The starting design is a 78-residue helical minibinder set against a SKP1 component dimerisation domain-containing protein from Phytophthora. Every structure and binding outcome here is a computed prediction, and nothing has been measured in the lab.

Target: MSGRFALDADGDVDMTVAQPIYEFIAAPRLKSWDPPTLVKWSRDRAHYESQMRARCAVTAETYENVCVSVRGSMLPEMLENVATYILGKSSEEVTDEDLRGLIQARCEKMDRGYIPDLRALS

Starting design: GREYSPEELIELVRERYERVVRELAYDEEEQEFLRRIRDYVIRYFREKGIGGEFNPERLDRIYRELFRRYEREEAAAQ

In silico complex, binder last:
Amino acid sequence: MSGRFALDADGDVDMTVAQPIYEFIAAPRLKSWDPPTLVKWSRDRAHYESQMRARCAVTAETYENVCVSVRGSMLPEMLENVATYILGKSSEEVTDEDLRGLIQARCEKMDRGYIPDLRALS
Amino acid sequence: GREYSPEELIELVRERYERVVRELAYDEEEQEFLRRIRDYVIRYFREKGIGGEFNPERLDRIYRELFRRYEREEAAAQ
């Protein structure tokens, strides 16, 4: 049974039944390229994506159509600089996969430098 | 666009890279990456005697072309 929308006998949305109201979910914006900011943003982004998937499961929206992209979450000037100077691409050529890979790699460098005491615990 | 002598253009490249390094590079490895490409771009401009009318968009197109060339040469050097 799908509880996303109440339907009438013809399969159209039934305007006489109260429809669910879903709150706006804002994508976190990425405003600087330093690793501490990227780590915080990545955690916030994972939460955003989880919320959007849960919403889509209820509303039957297509996730890819309603989720703000990673590139769409970046300041335009920063995207241009990352594209040109790190990737050697125009901003139009940059994919979300490119950006996710770069961000993940920078966060992993931060994590490796941020776990100095793990071996002391043994 | 503005008219640049070859020497003025090289200084523009240096200034842009200094700003980009401060914005995008966190550690020495990332700074070294950007410096290697900068030096490749400057060498290209100097060897070709490139000057004339430039704007940021034209400069960025050339940067991207030279980045791709740099990467091909690094891959071929094995």

The binder's R16, V20, L34 and Y63 gather around target Y85, and its L24 nestles against target W33, N81, V82 and I86. From helix 3, binder R64 and F67 cover the stretch from target T84 to S90. Binder D27 and E29 form salt bridges with target K109, as binder E30 does with target R106. Each mutant is compared with the parent sequence, the best design so far, and edits always refer to the binder.

With E29L/R64M, predicted affinity falls sharply. Leucine cannot keep the salt bridge to target K109, and methionine lacks the group arginine used to hydrogen-bond to target T84. The mutant has no reliable placement, so either loss could be responsible.

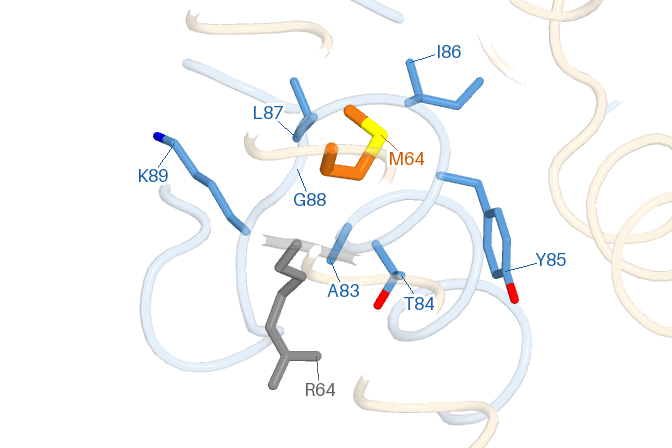
R64M is overlaid on the parent's pose near target T84 to K89, with the old side chain gray, the new one orange and the target blue. The close-ups each come from a single predicted structure, whose polar contacts are dashed; the discussion ignores those that don't recur across predictions.

Y26G/E29K is predicted to bind worse. The loop tyrosine rested on target P35, whereas glycine only grazes target R106. Lysine at 29 puts a positive charge where an acid paired with target K109. A new hydrogen bond from binder A25's backbone to target R106 apparently does not compensate.

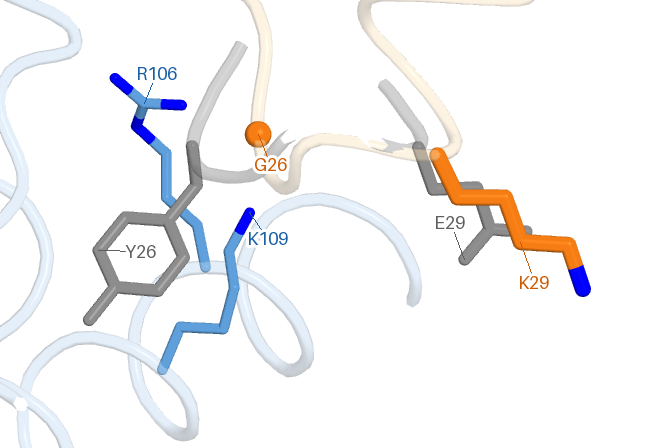
Y26G/E29K is shown near target R106 and K109, with the old binder overlaid on the new pose.

E23I/L24E comes out far behind in the prediction. Isoleucine cannot hydrogen-bond to target N81, and glutamate brings charge to the largely greasy patch around target W33 and I86. Burying that charge is probably costly, though no dependable pose emerges to check.

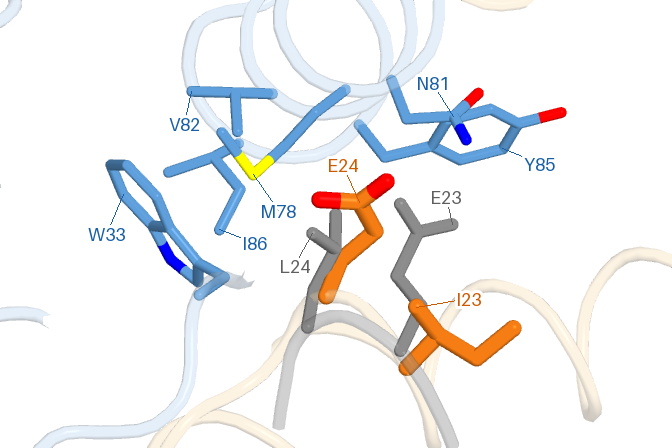
E23I/L24E is overlaid on the parent's pose beside target W33, N81 and I86.

For R16M/R64E, the predicted effect is strongly negative. The arginines hydrogen-bonded to target Y85 and T84 respectively, and R64 also lay along target G88 to S90. Neither replacement can donate a side-chain hydrogen bond, which may be why the binder no longer settles into a clear position.

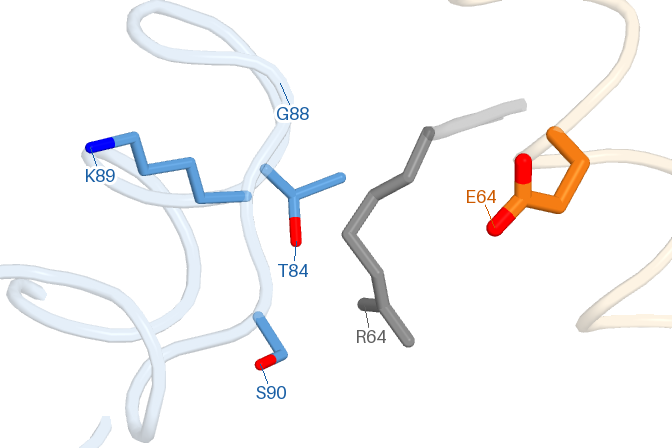
R64E is overlaid on the parent's pose near target T84, G88, K89 and S90.

Predicted affinity drops steeply with L24A/L34Y/D60N, and the docking becomes uncertain. Alanine would leave much of leucine's space by target W33 and I86 empty, while tyrosine at 34 might crowd target Y85. Binder D60 had only brushed target T84 and Y85.

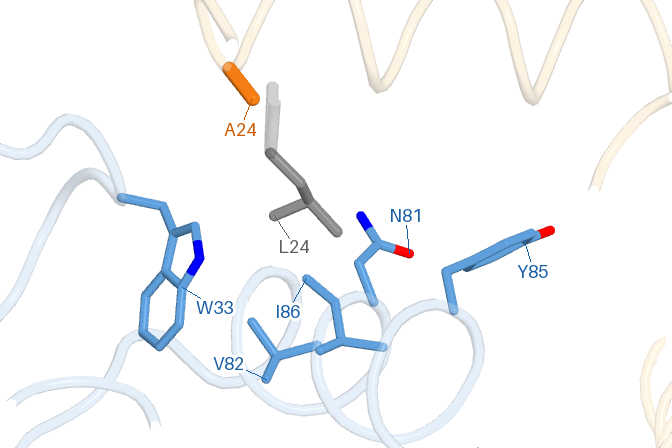
L24A is overlaid on the parent's pose among target W33, V82 and I86.

D27N/E29Q comes out behind in the prediction. These amides keep roughly the shape of the acids but lack their charge, and both salt bridges to target K109 disappear. That suggests charge is what this lysine favors, without showing which acid matters more.

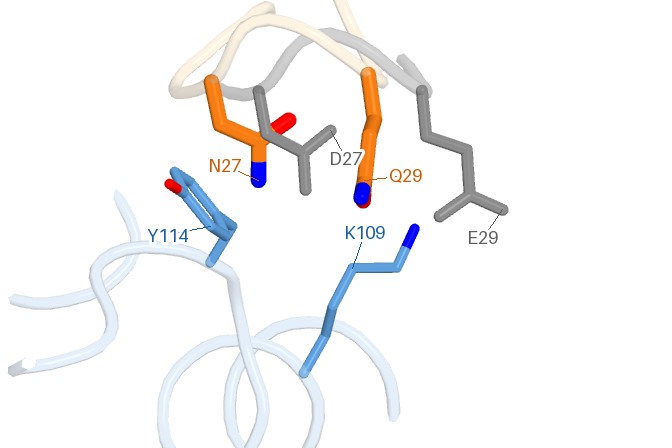
D27N/E29Q is shown near target K109 and Y114.

Y17V/E23Q/F67L leaves predicted affinity about the same. Glutamine keeps the hydrogen bond to target N81 and adds contact with target M78. Leucine at 67 only skims the surface where phenylalanine covered target I86 to G88, and valine at 17 just reaches target Y85. Gains and losses may cancel, and the parent sequence stays.

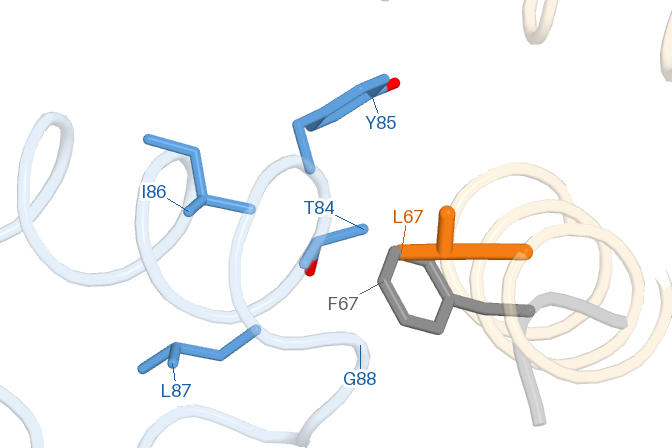
F67L is shown beside target T84 to G88.

Predicted affinity decreases with D27N/E29V/F67Y. Tyrosine still lies against target L87 and G88 and adds a hydrogen bond to the backbone of target I86. However, positions 27 and 29 again lose their bridges to target K109, the likelier cause.

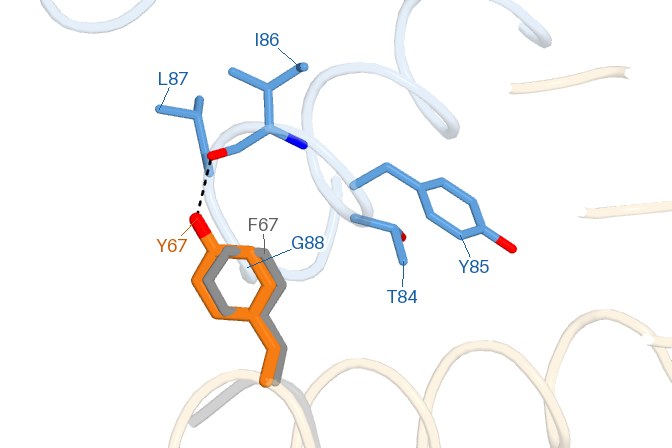
F67Y is shown near target I86, L87 and G88, with the old binder overlaid on the new pose.

V21I/E65R is predicted to bind better and becomes the parent sequence. Neither position, in helix 1 or helix 3, holds a lasting contact with the target before or after, so the contacts do not explain the gain. In the new pose, binder E23 loses its hydrogen bond to target N81 and binder L24 its contact with target V82. Binder E30 now pairs with both target R106 and K109, leaving binder E29 free.

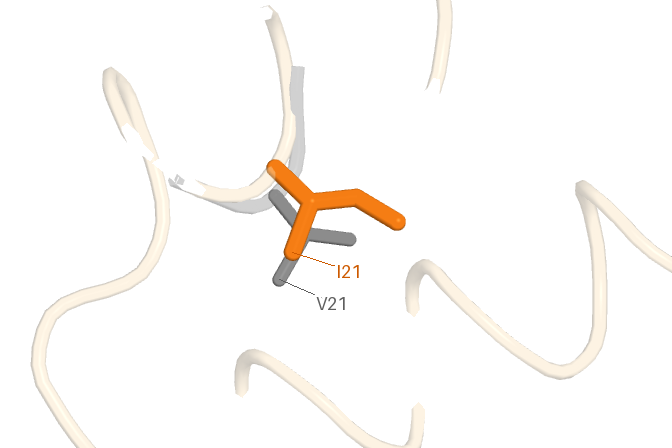
V21I is shown with no target residue close enough to draw.

R16Y/E29L/Q78I is predicted to bind far worse, with no trustworthy pose. Of the replaced residues, only R16 had a regular partner, target Y85. Losing that hydrogen bond is a plausible cause, although the two new hydrophobic residues at 29 and the chain's end could also contribute.

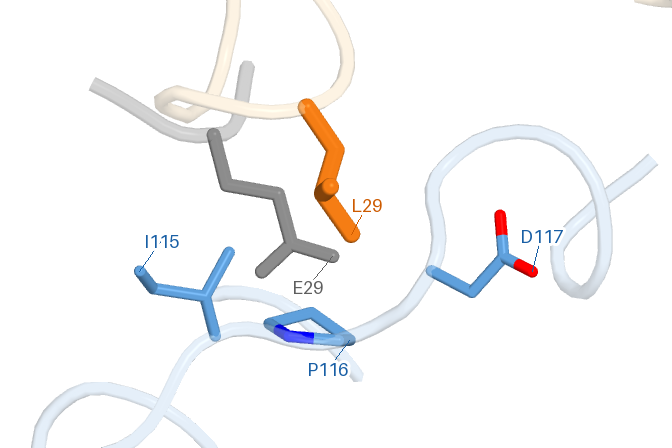
E29L is overlaid on the parent's pose near target I115, P116 and D117.

With L24W/E30F/E71D, predicted affinity plunges and the binder's placement is unclear. Tryptophan may be too bulky for leucine's spot by target W33 and I86, and phenylalanine cannot replace E30's salt bridges to target R106 and K109. Binder E71 had no regular partner to lose.

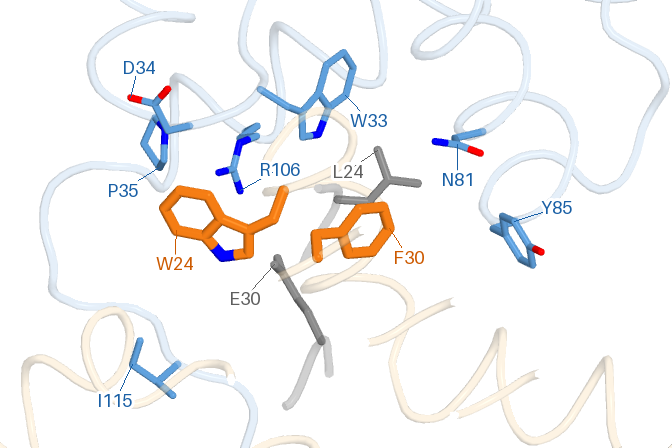
L24W/E30F is shown near target W33, Y85 and R106.

The predicted effect of E30I/Y63F is also strongly negative, again without a reliable pose. Phenylalanine keeps the ring that lay against target T84 and Y85, dropping only the hydroxyl. Isoleucine removes the acid facing target R106 and K109, chemically the more drastic edit.

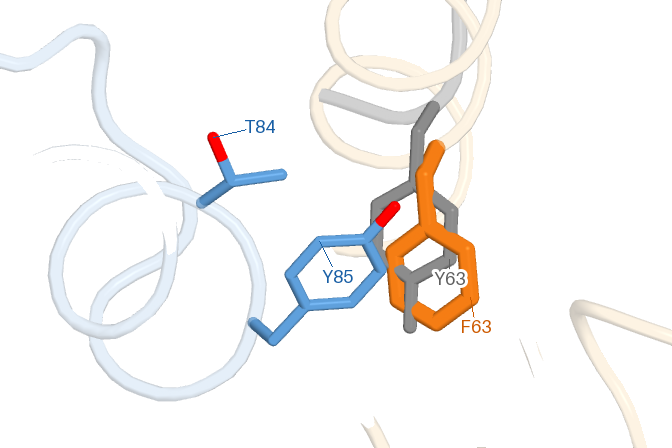
Y63F is shown beside target T84 and Y85.

L24F/Y26P/F67P falls far behind in the prediction and finds no convincing position. It enlarges the side chain facing target W33 and removes the aromatic rings that met target P35 and I86 to G88. Proline, lacking a backbone NH, probably also disrupts helix 3.

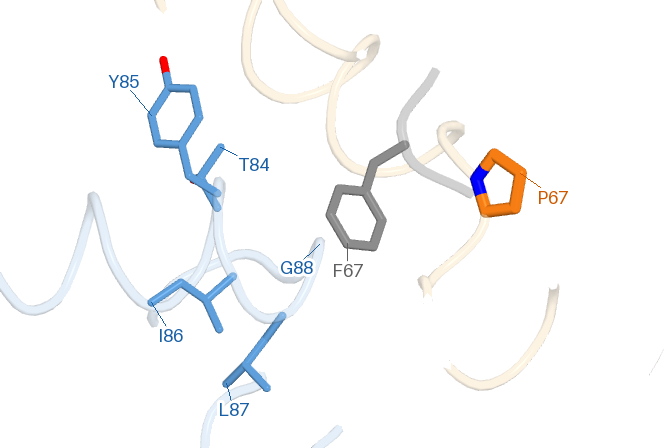
F67P is overlaid on the parent's pose beside target T84 to G88.

Predicted affinity decreases greatly for E23Y/L24F/E29G. Binder E23 and E29 were contributing little direct contact, which points to L24, though the uncertain pose cannot confirm it. Adjacent aromatic rings may crowd target W33 and N81, and glycine could loosen helix 2.

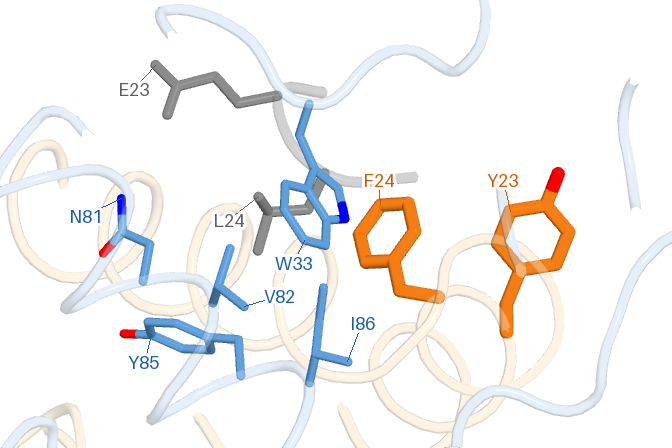
E23Y/L24F is overlaid on the parent's pose near target W33, N81 and I86.

L24V/Y63F/E71M is predicted to bind much worse. Valine still meets target W33 and I86 and its backbone hydrogen-bonds to target R106, but it no longer reaches target N81. Phenylalanine keeps tyrosine's contacts, and methionine finds target R119 and S122. A looser fit at 24 is possible, but these modest shifts hardly explain so large a drop.

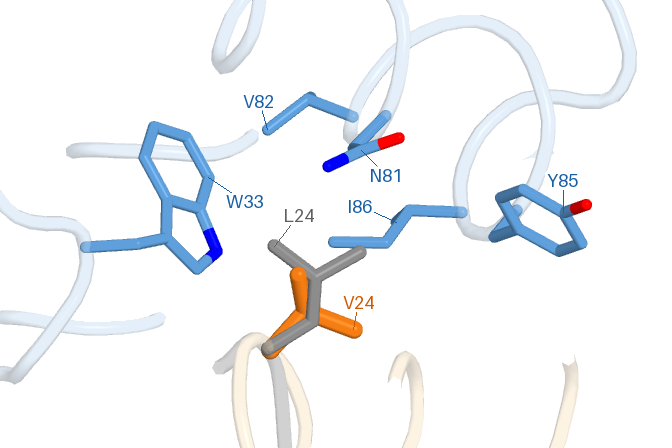
L24V is shown among target W33, N81 and I86.

Y17H/E29L/F67W sends predicted affinity far down. Histidine stays against target Y85, as tyrosine did in this parent, and leucine at 29 has no partner. Tryptophan keeps phenylalanine's contacts and hydrogen-bonds to the backbone of target Y85. The cost may lie elsewhere: binder D60 loses a hydrogen bond to that tyrosine, and binder E23 approaches the like-charged target E77.

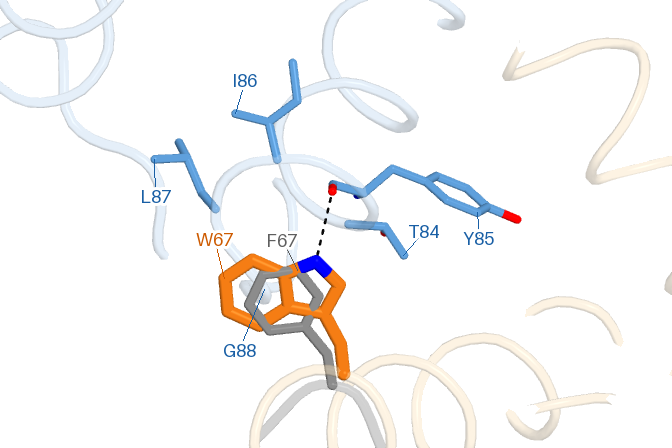
F67W is shown beside target Y85 to G88.

Predicted affinity rises with E11A/V13L/E23Q, which becomes the parent sequence. Glutamine restores the hydrogen bond to target N81 without carrying a charge, and binder L34 regains contact with target Y85. Positions 11 and 13 remain off the interface. E23Q is the visible explanation, but it was never tried alone, and its earlier combination brought no gain.

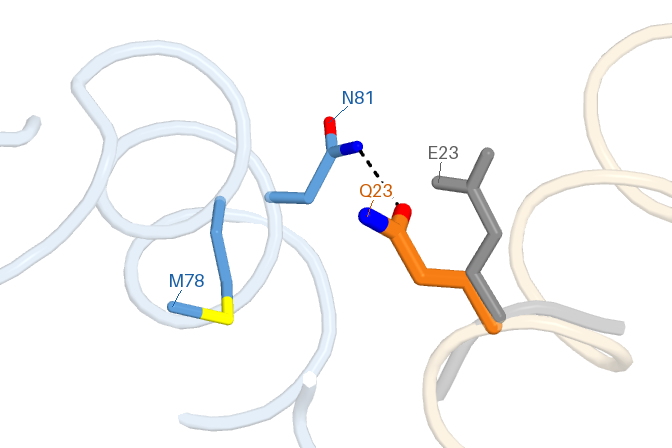
E23Q is shown near target M78 and N81.

Q31R/F67L makes little difference to predicted affinity and is not kept. Position 31 stays clear of the target, and leucine again makes only glancing contact in place of phenylalanine. Binder Q23, Y26 and E29 pick up target M78, P36 and I115 respectively, perhaps offsetting that loss and a lost contact between binder L34 and target Y85.

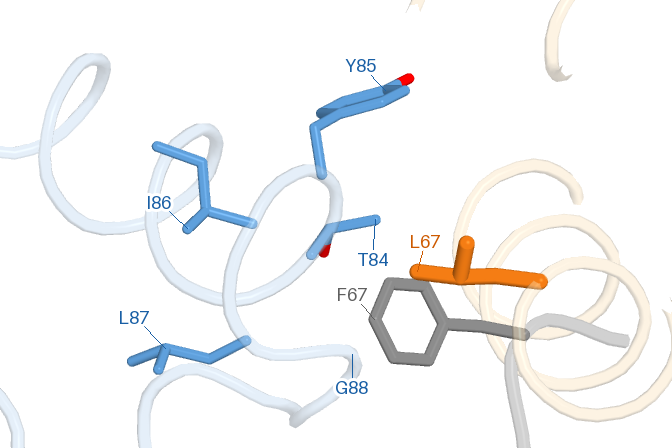
F67L is shown next to target T84 to G88.

Q31R/I37V comes out level in the prediction, so the parent sequence stands. Neither of these helix 2 positions engages the target before or after, consistent with the lack of change.

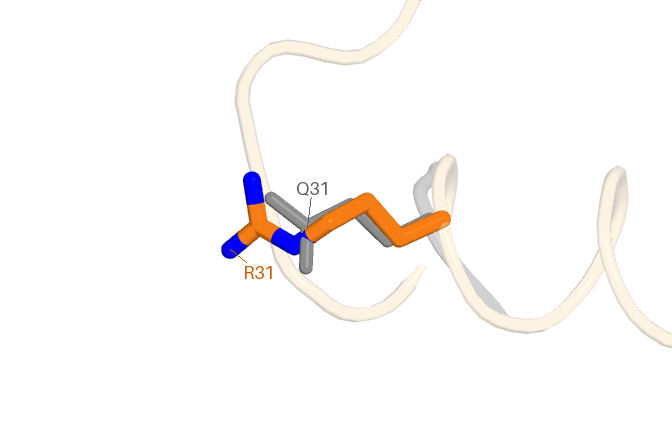
Q31R is shown with no target residue near enough to draw.

The best design overall is E11A/V13L/V21I/E23Q/E65R. It is predicted to bind far better than the start, with a confidently modelled interface, although only Q23 among its edits contacts the target directly.

Final design: GREYSPEELIALLRERYERVIRQLAYDEEEQEFLRRIRDYVIRYFREKGIGGEFNPERLDRIYRRLFRRYEREEAAAQ

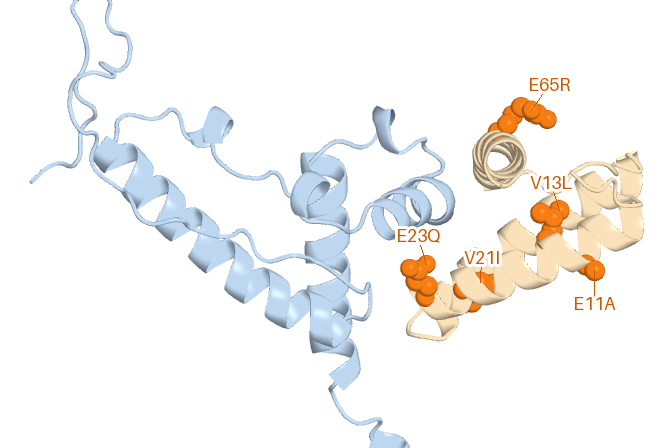
The final complex has the target in pale blue, the binder in pale orange and the side chains that differ from the start as orange spheres.

The predictions favor a binder that surrounds target Y85, with nonpolar contact from Y17, V20, L34 and Y63 and hydrogen bonds from R16 and D60. They favor leucine at binder position 24, against target W33 and I86: every mutant with a smaller, larger or charged residue there fared far worse, though always alongside other edits. Target R106 and K109 appear to want acids at binder positions 27, 29 and especially 30.

Around that core, the favored binder has Q23 hydrogen-bonding to target N81, Y26 against target P35, and R64 and R68 reaching target T84 and G88. Binder position 67 suits phenylalanine but seems to tolerate leucine. The predictions argue against neutralizing the acidic cluster, replacing R16 or R64, resizing L24 or putting proline in helix 3.